# Mutating a minibinder against a DUF4926 domain-containing protein

The target is a DUF4926 domain-containing protein from an Anaerolineales bacterium.

Target sequence: MIKPAQYDVVEMLQPVLGANLPAGSQGTIVHQYDEEEFEIEFVDEWGETVTLVRLNRQHFLVIWRAEGEESVSVADQVAQLVDRLPENAGTQILNFAHYLSWRTQGLPQTHPV

Starting binder sequence: SDVILAILIAKASAYLILEALNEAELPEEFREKLPRFISMLKRNIAMFKRIGSPRLEGFIEVHEEILELLREAYEEGADNYDEIEEKAEEVLRM

In silico complex, binder last:
């Protein structure tokens, strides 16, 4: 289980309300208040601070870890999401992963009709 | 965007170096972390070059400067920790 920590880079799962930042906006954890709430710095394409926002960990995904100094794998990103989902939604993700695995095992390419 | 992500990783990396410098009570404690930081900066530089944005050229340059300072400390035993700190702080101001 990935636990967010100071200096991790994160990606928003939903818009940052009141800050005009859409889902998918990326920021750096610059302060941890407790196990659930963090201060995140969002920057523009020039590196200038757009805002500092206090957010609960349920609203973001860790995509680069300060511990280990590396990107979080797709598998670990999916694990973070599944851990927050009801069991039936997690099962739907697993079913879709089975489909994609089956599709990539050398099945015939789709042809135009 | 890839540029924004790269900038965030550059700043997080600078924070990690500065944290390690602040926490070390003895030079050996920081020196033990040098191989990790050298590897981290090499990965960052490769990523920034792969993106290829002109916006990352300054971050690449400062990363290469820090990388050289870290190698001097690790391989030659240079006592250049103040320079490493100053350059890492420069990344945060970019």

All structures and effects described here were computed from models of the binding interface, and none was measured.

## Helix 3 and the contacts around target Y7 and W64

The first variant carried R55->Y in binder helix 3, where the arginine hydrogen-bonded to the backbone of target E45 and rested against W46. Applied to the starting design, R55->Y yielded a far looser predicted binder. No reliable bound arrangement emerged. Tyrosine lacks the charge and flexibility of arginine, which probably suited this acidic target loop.

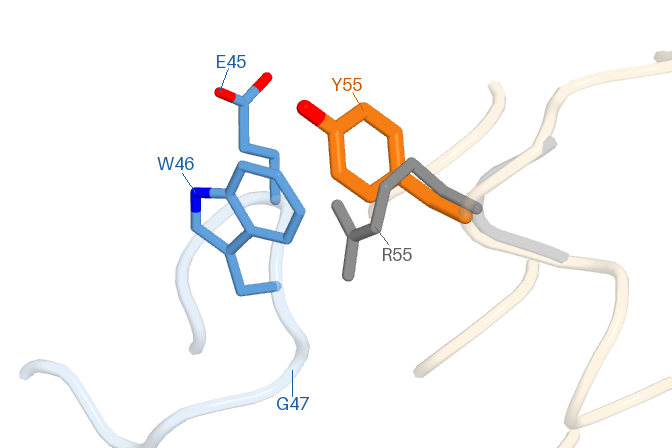
R55->Y overlaid on the earlier pose near target E45, W46 and G47, with the old side chain gray, the new one orange and target residues blue. Each close-up shows one of several predicted models, with close polar atoms joined by dashes; the text follows the consensus of the predictions, so the two can differ.

Binder Y15, in helix 1, lay against target Y7. With Y15->H, the predicted association seemed to improve, and this variant became the running best. Histidine kept the contact with Y7, so the contacts alone did not explain the gain. A smaller ring that could still lie against the tyrosine may have fitted more comfortably.

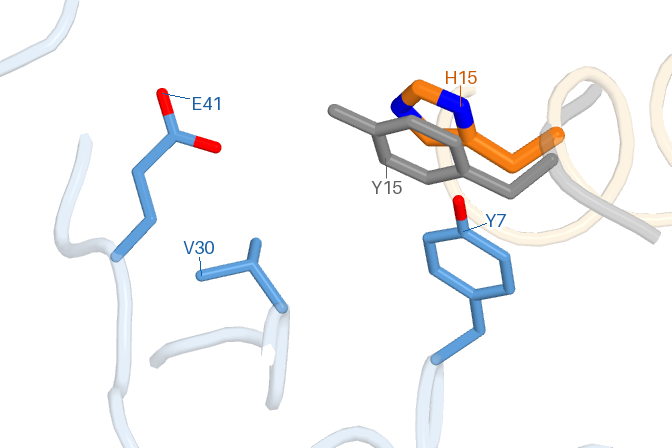
Y15->H with target Y7, V30 and E41.

I4->T/K11->L/L16->H changed three positions along helix 1. Binder I4 leaned on target D44 and E45, K11 hydrogen-bonded to the backbone of G47, and L16 sat against Y7, W64 and A66. The predicted interface was far worse than that of the running best. The binder could not be placed with confidence. Leucine cannot make the lysine's side-chain hydrogen bond, and the other two mutations made nonpolar contacts more polar, so any of them could have contributed.

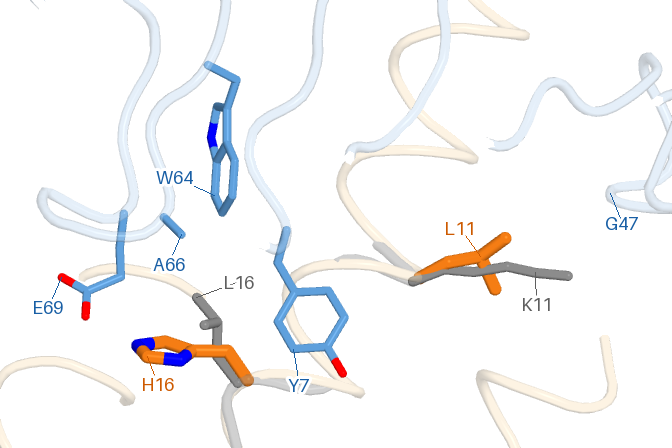
L16->H and K11->L overlaid on the earlier pose, with target Y7, G47, W64 and A66.

Binder I9, also in helix 1, packed against target W64. When the binder took on I9->L, its predicted engagement was severely impaired. Leucine still reached W64 and added target V9, but binder A12 lost its contact with Y7. Moving the branch point of the side chain may have nudged the helix out of place, a reminder that even an isomer can be a poor substitute.

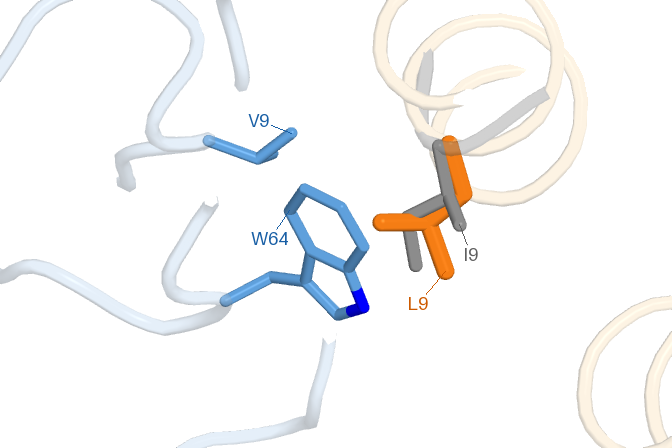
I9->L with target V9 and W64.

## Helix 1 on the target's strands, and the flanking contacts

L8->M replaced a helix 1 leucine that sat on target strand residues V9, Q26, G27 and V43. Predicted binding by this variant trailed that of the running best by a wide margin. The model found no dependable pose. Methionine is also hydrophobic but reaches farther, which suggested that the site had little room for extra length.

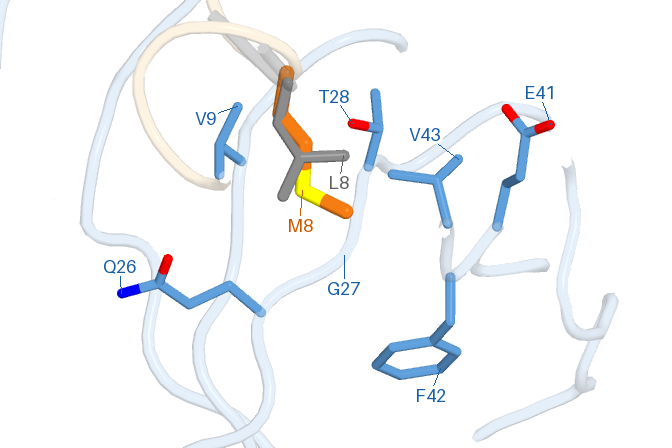
L8->M with target V9, Q26, G27, T28 and V43.

L8->F/L16->Y/M94->G combined a change at that same leucine with one at L16, which contacted target Y7, W64 and A66, and one at the binder's last residue, which only brushed W46. In the model, these mutations rendered the binder much less sticky toward the target. Its position on the target became uncertain. Two new aromatic rings could have crowded helix 1 away from the surface, although no mutation here was tested alone.

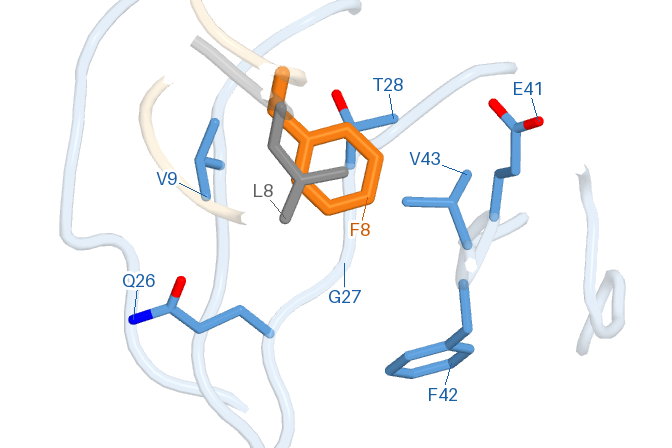
L8->F, one of the three mutations, with target V9, Q26, G27 and V43.

A12->H/R43->S/R55->Q involved three helices. Binder A12 nestled against target Y7 and W64, R43 hydrogen-bonded to the backbones of G68 and E69 and touched E70, and R55 formed a salt bridge with E45. Applied to the running best, the trio yielded a far looser predicted binder. No convincing complex formed. It added bulk at a close contact and removed two positive charges facing acidic residues, and either could have been responsible.

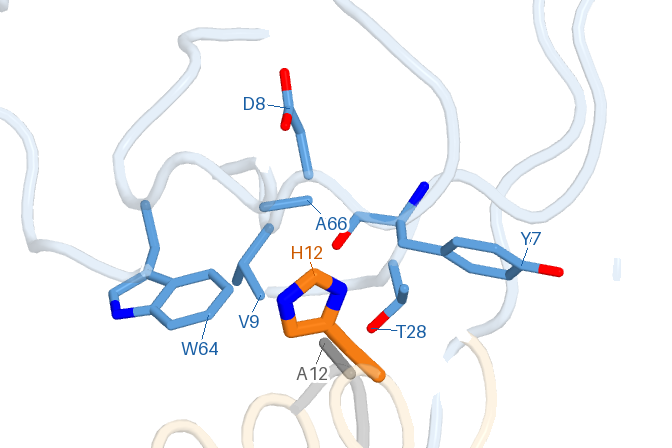
A12->H, one of the three mutations, with target Y7, V9, W64 and A66.

Binder S1 grazed target Q26, H15 lay against Y7, and R36 in helix 2 formed a salt bridge with E69. With S1->Y/H15->V/R36->Y, the predicted association seemed to deteriorate sharply. The model could not settle on a binding mode. Losing the ring at position 15 and losing the charge at position 36 were both plausible causes, but their effects could not be separated.

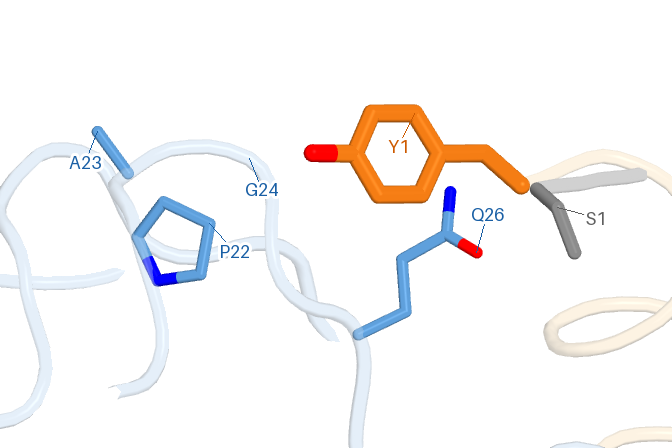
S1->Y overlaid on the earlier pose, with target P22, A23, G24 and Q26.

A12->L changed only the alanine beside target Y7 and W64. The modelled interface was far worse than that of the running best. No trustworthy pose remained. Alanine's single methyl group probably let the helix approach both rings closely, and leucine had nowhere to go. The earlier variant containing histidine here fitted the same reading.

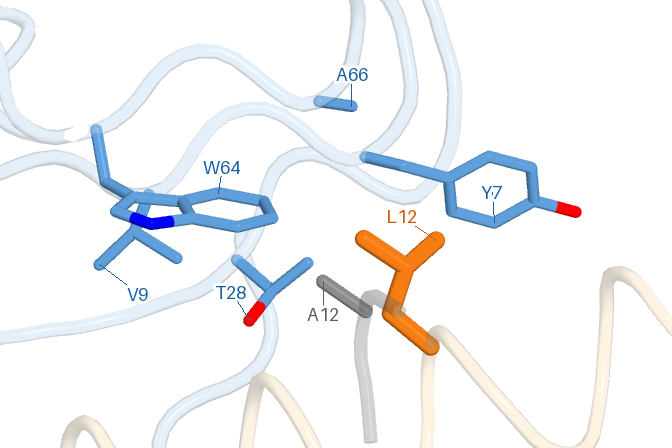
A12->L with target Y7, V9, W64 and A66.

In I7->M/K11->R/R43->F, the original I7 lightly touched target E45 and G47, K11 bonded to the G47 backbone, and R43 bonded to the G68 and E69 backbones while touching E70. With these mutations, the binder's predicted engagement was badly impaired. Its placement was again unreliable. Phenylalanine could not supply the hydrogen bonds of R43, though the two milder-looking changes may also have mattered.

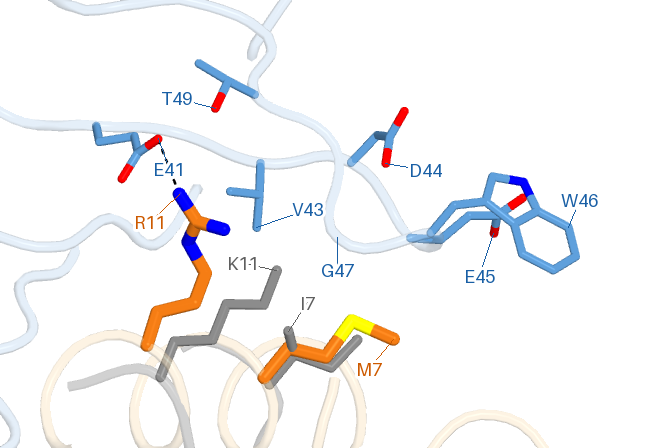
I7->M and K11->R with target V43, E45, W46 and G47.

H15->Q replaced the histidine that lay against target Y7. Predicted binding by this variant fell far behind that of the running best. Glutamine still touched Y7, but binder L16 lost its contact with W64. Together with the results for tyrosine and histidine, this suggested that a compact, flat ring at position 15 helped seat the helix in a way that a flexible amide could not.

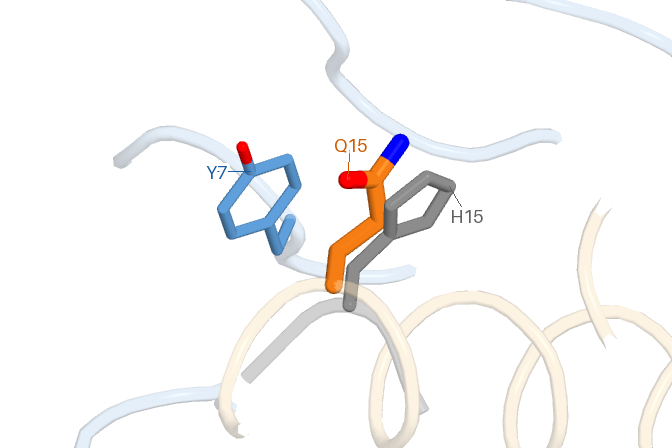
H15->Q with target Y7.

S1->Y was then tested alone, at the amino-terminal serine that grazed target Q26. In the model, it rendered the binder less sticky toward the target. The tyrosine made no lasting contact, so it brought no evident benefit, though the contacts did not clearly explain the loss. The drop was smaller than for S1->Y/H15->V/R36->Y, implying that the other two mutations had added to the damage there.

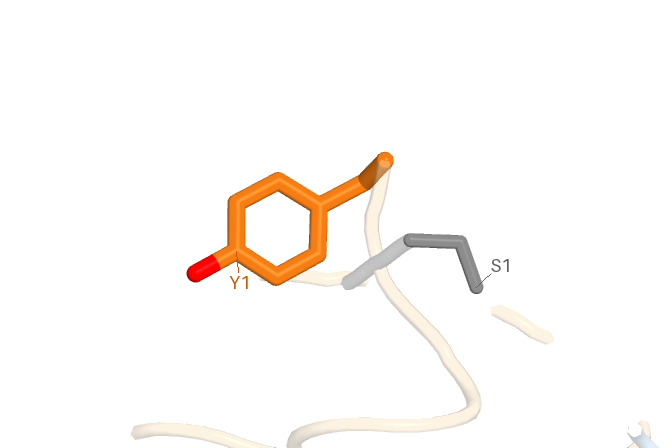
S1->Y with the old binder overlaid on the new pose and no target residue near enough to draw.

L8->N put a polar side chain in place of the leucine on target V9, Q26, G27 and V43. Applied to the running best, it yielded a tighter predicted binder and was carried forward. Asparagine kept the contacts with V9 and G27 and hydrogen-bonded to both the backbone and the side chain of target T28. The backbone of binder L5 also gained a hydrogen bond to Q26. The site apparently offered polar partners that leucine could not use, and a short amide could reach them without the bulk of methionine or phenylalanine.

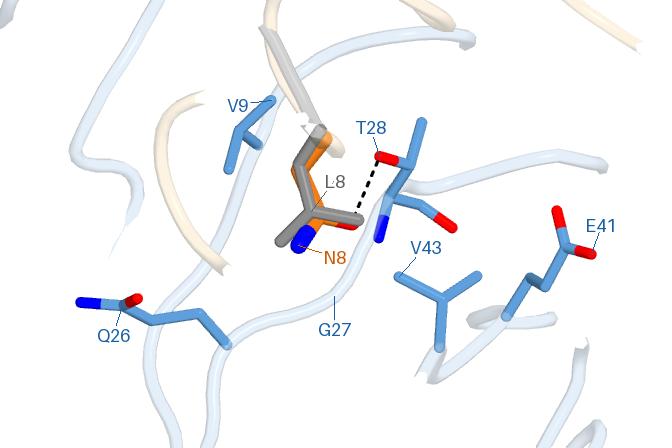
L8->N with target V9, Q26, G27, T28 and V43.

I9->N made a similar substitution one position along, at the isoleucine against target W64. With it, the predicted association seemed to deteriorate greatly. No bound pose could be assigned with confidence. Asparagine probably gave up nonpolar contact with the tryptophan without finding a partner like T28, so the same amide had opposite effects at adjacent positions.

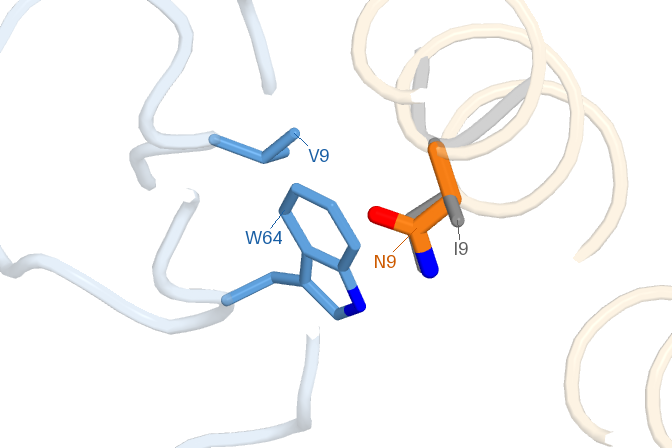
I9->N overlaid on the earlier pose, with target V9 and W64.

## The periphery and the W64 contact

E32->R reversed the charge of a helix 2 residue that had no persistent contact with the target. The predicted interface was about equal to that of the running best, which was retained. Arginine made no stable contact either. A positive charge apparently offered little without an acidic target residue within reach.

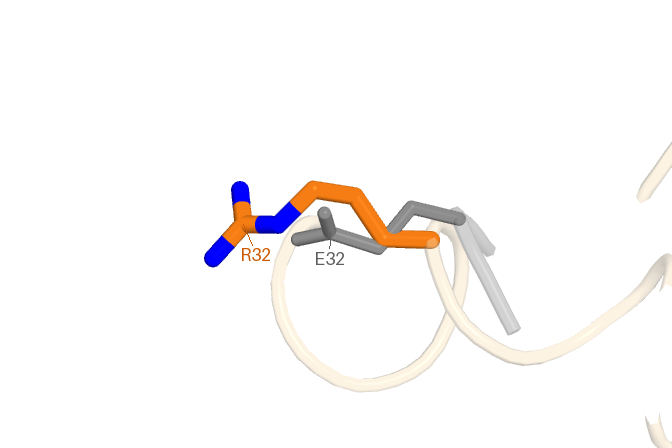
E32->R, with no target residue near enough to draw.

E19->Q/R55->K/H63->N changed one residue in helix 1 and two in helix 3. Binder E19 skimmed target Q6 and Y7, R55 touched E45 and W46 and formed a salt bridge with E45, and H63 had no regular target contact. When the binder took on these mutations, its predicted engagement was enhanced, making this the new running best. Q19 kept the same faint contacts, N63 stayed clear of the target, and K55 retained the salt bridge but no longer packed against W46. Removing a negative charge near an acidic target might have helped, but the contacts showed no clear cause and no single mutation could be credited.

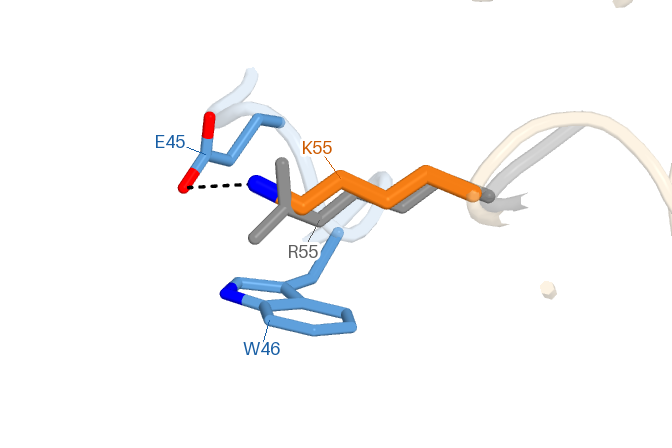
R55->K, one of the three mutations, with target E45 and W46.

S13->T added a methyl group to a helix 1 serine that just reached target W64. Predicted binding by this variant trailed that of the running best by far. Threonine touched W64 just as lightly, and binder R43 gained a salt bridge with E69. However, binder L5 lost its hydrogen bond to Q26 and its contact with I63, and L16 lost W64. Losses at such distant points suggested that the branched side chain had shifted the whole helix.

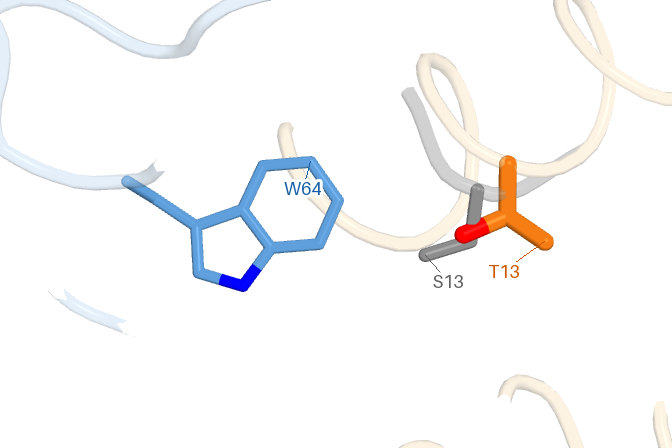
S13->T with target W64.

I9->N was tried again on the updated running best, where the isoleucine still packed against target W64. In the model, it rendered the binder far less sticky toward the target. As before, no credible pose emerged, suggesting that the intervening mutations had not relieved the need for a nonpolar contact here.

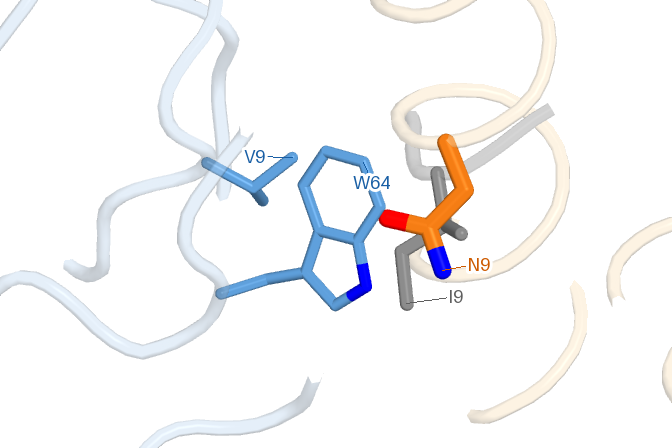
I9->N in the updated binder, with target V9 and W64.

## The interface as a whole

The overall best design carried L8->N/Y15->H/E19->Q/R55->K/H63->N. It was predicted to bind far better than the starting design, with a confidently modelled interface.

Final binder sequence: SDVILAINIAKASAHLILQALNEAELPEEFREKLPRFISMLKRNIAMFKRIGSPKLEGFIEVNEEILELLREAYEEGADNYDEIEEKAEEVLRM

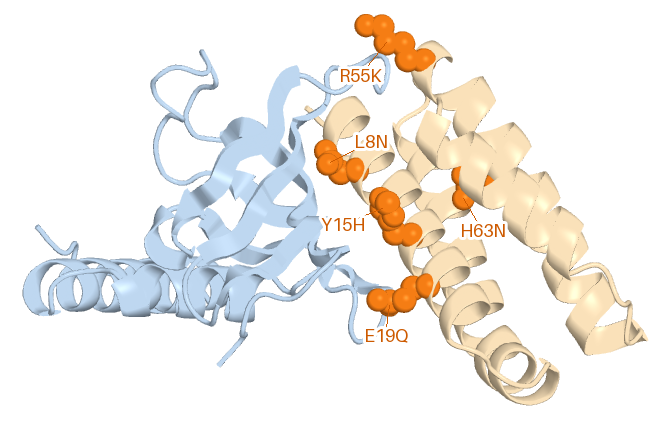
The final complex, with the target pale blue, the binder pale orange and the side chains that differ from the start as orange spheres.

The predictions favored a closely seated helix 1. On the binder, that meant asparagine at position 8 to hydrogen-bond with target T28, isoleucine at 9 against W64, a small alanine at 12 beside Y7 and W64, and a compact histidine ring at 15 against Y7. Nonpolar I4, L5, I7 and L16 completed this face, and K11 bonded to the target's G47 backbone, although none of these was varied alone.

Around that helix, the favored designs kept positive side chains facing target glutamates: R36 and R43 at E69, where M40 also packed, and lysine or arginine at position 55 beside E45. The predictions disfavored extra bulk at binder positions 8, 12 and 13, leucine or asparagine at 9, glutamine at 15, and tyrosine at 1 or 55. Above all, they favored side chains that fitted the available space, with polar groups where the target offered a partner.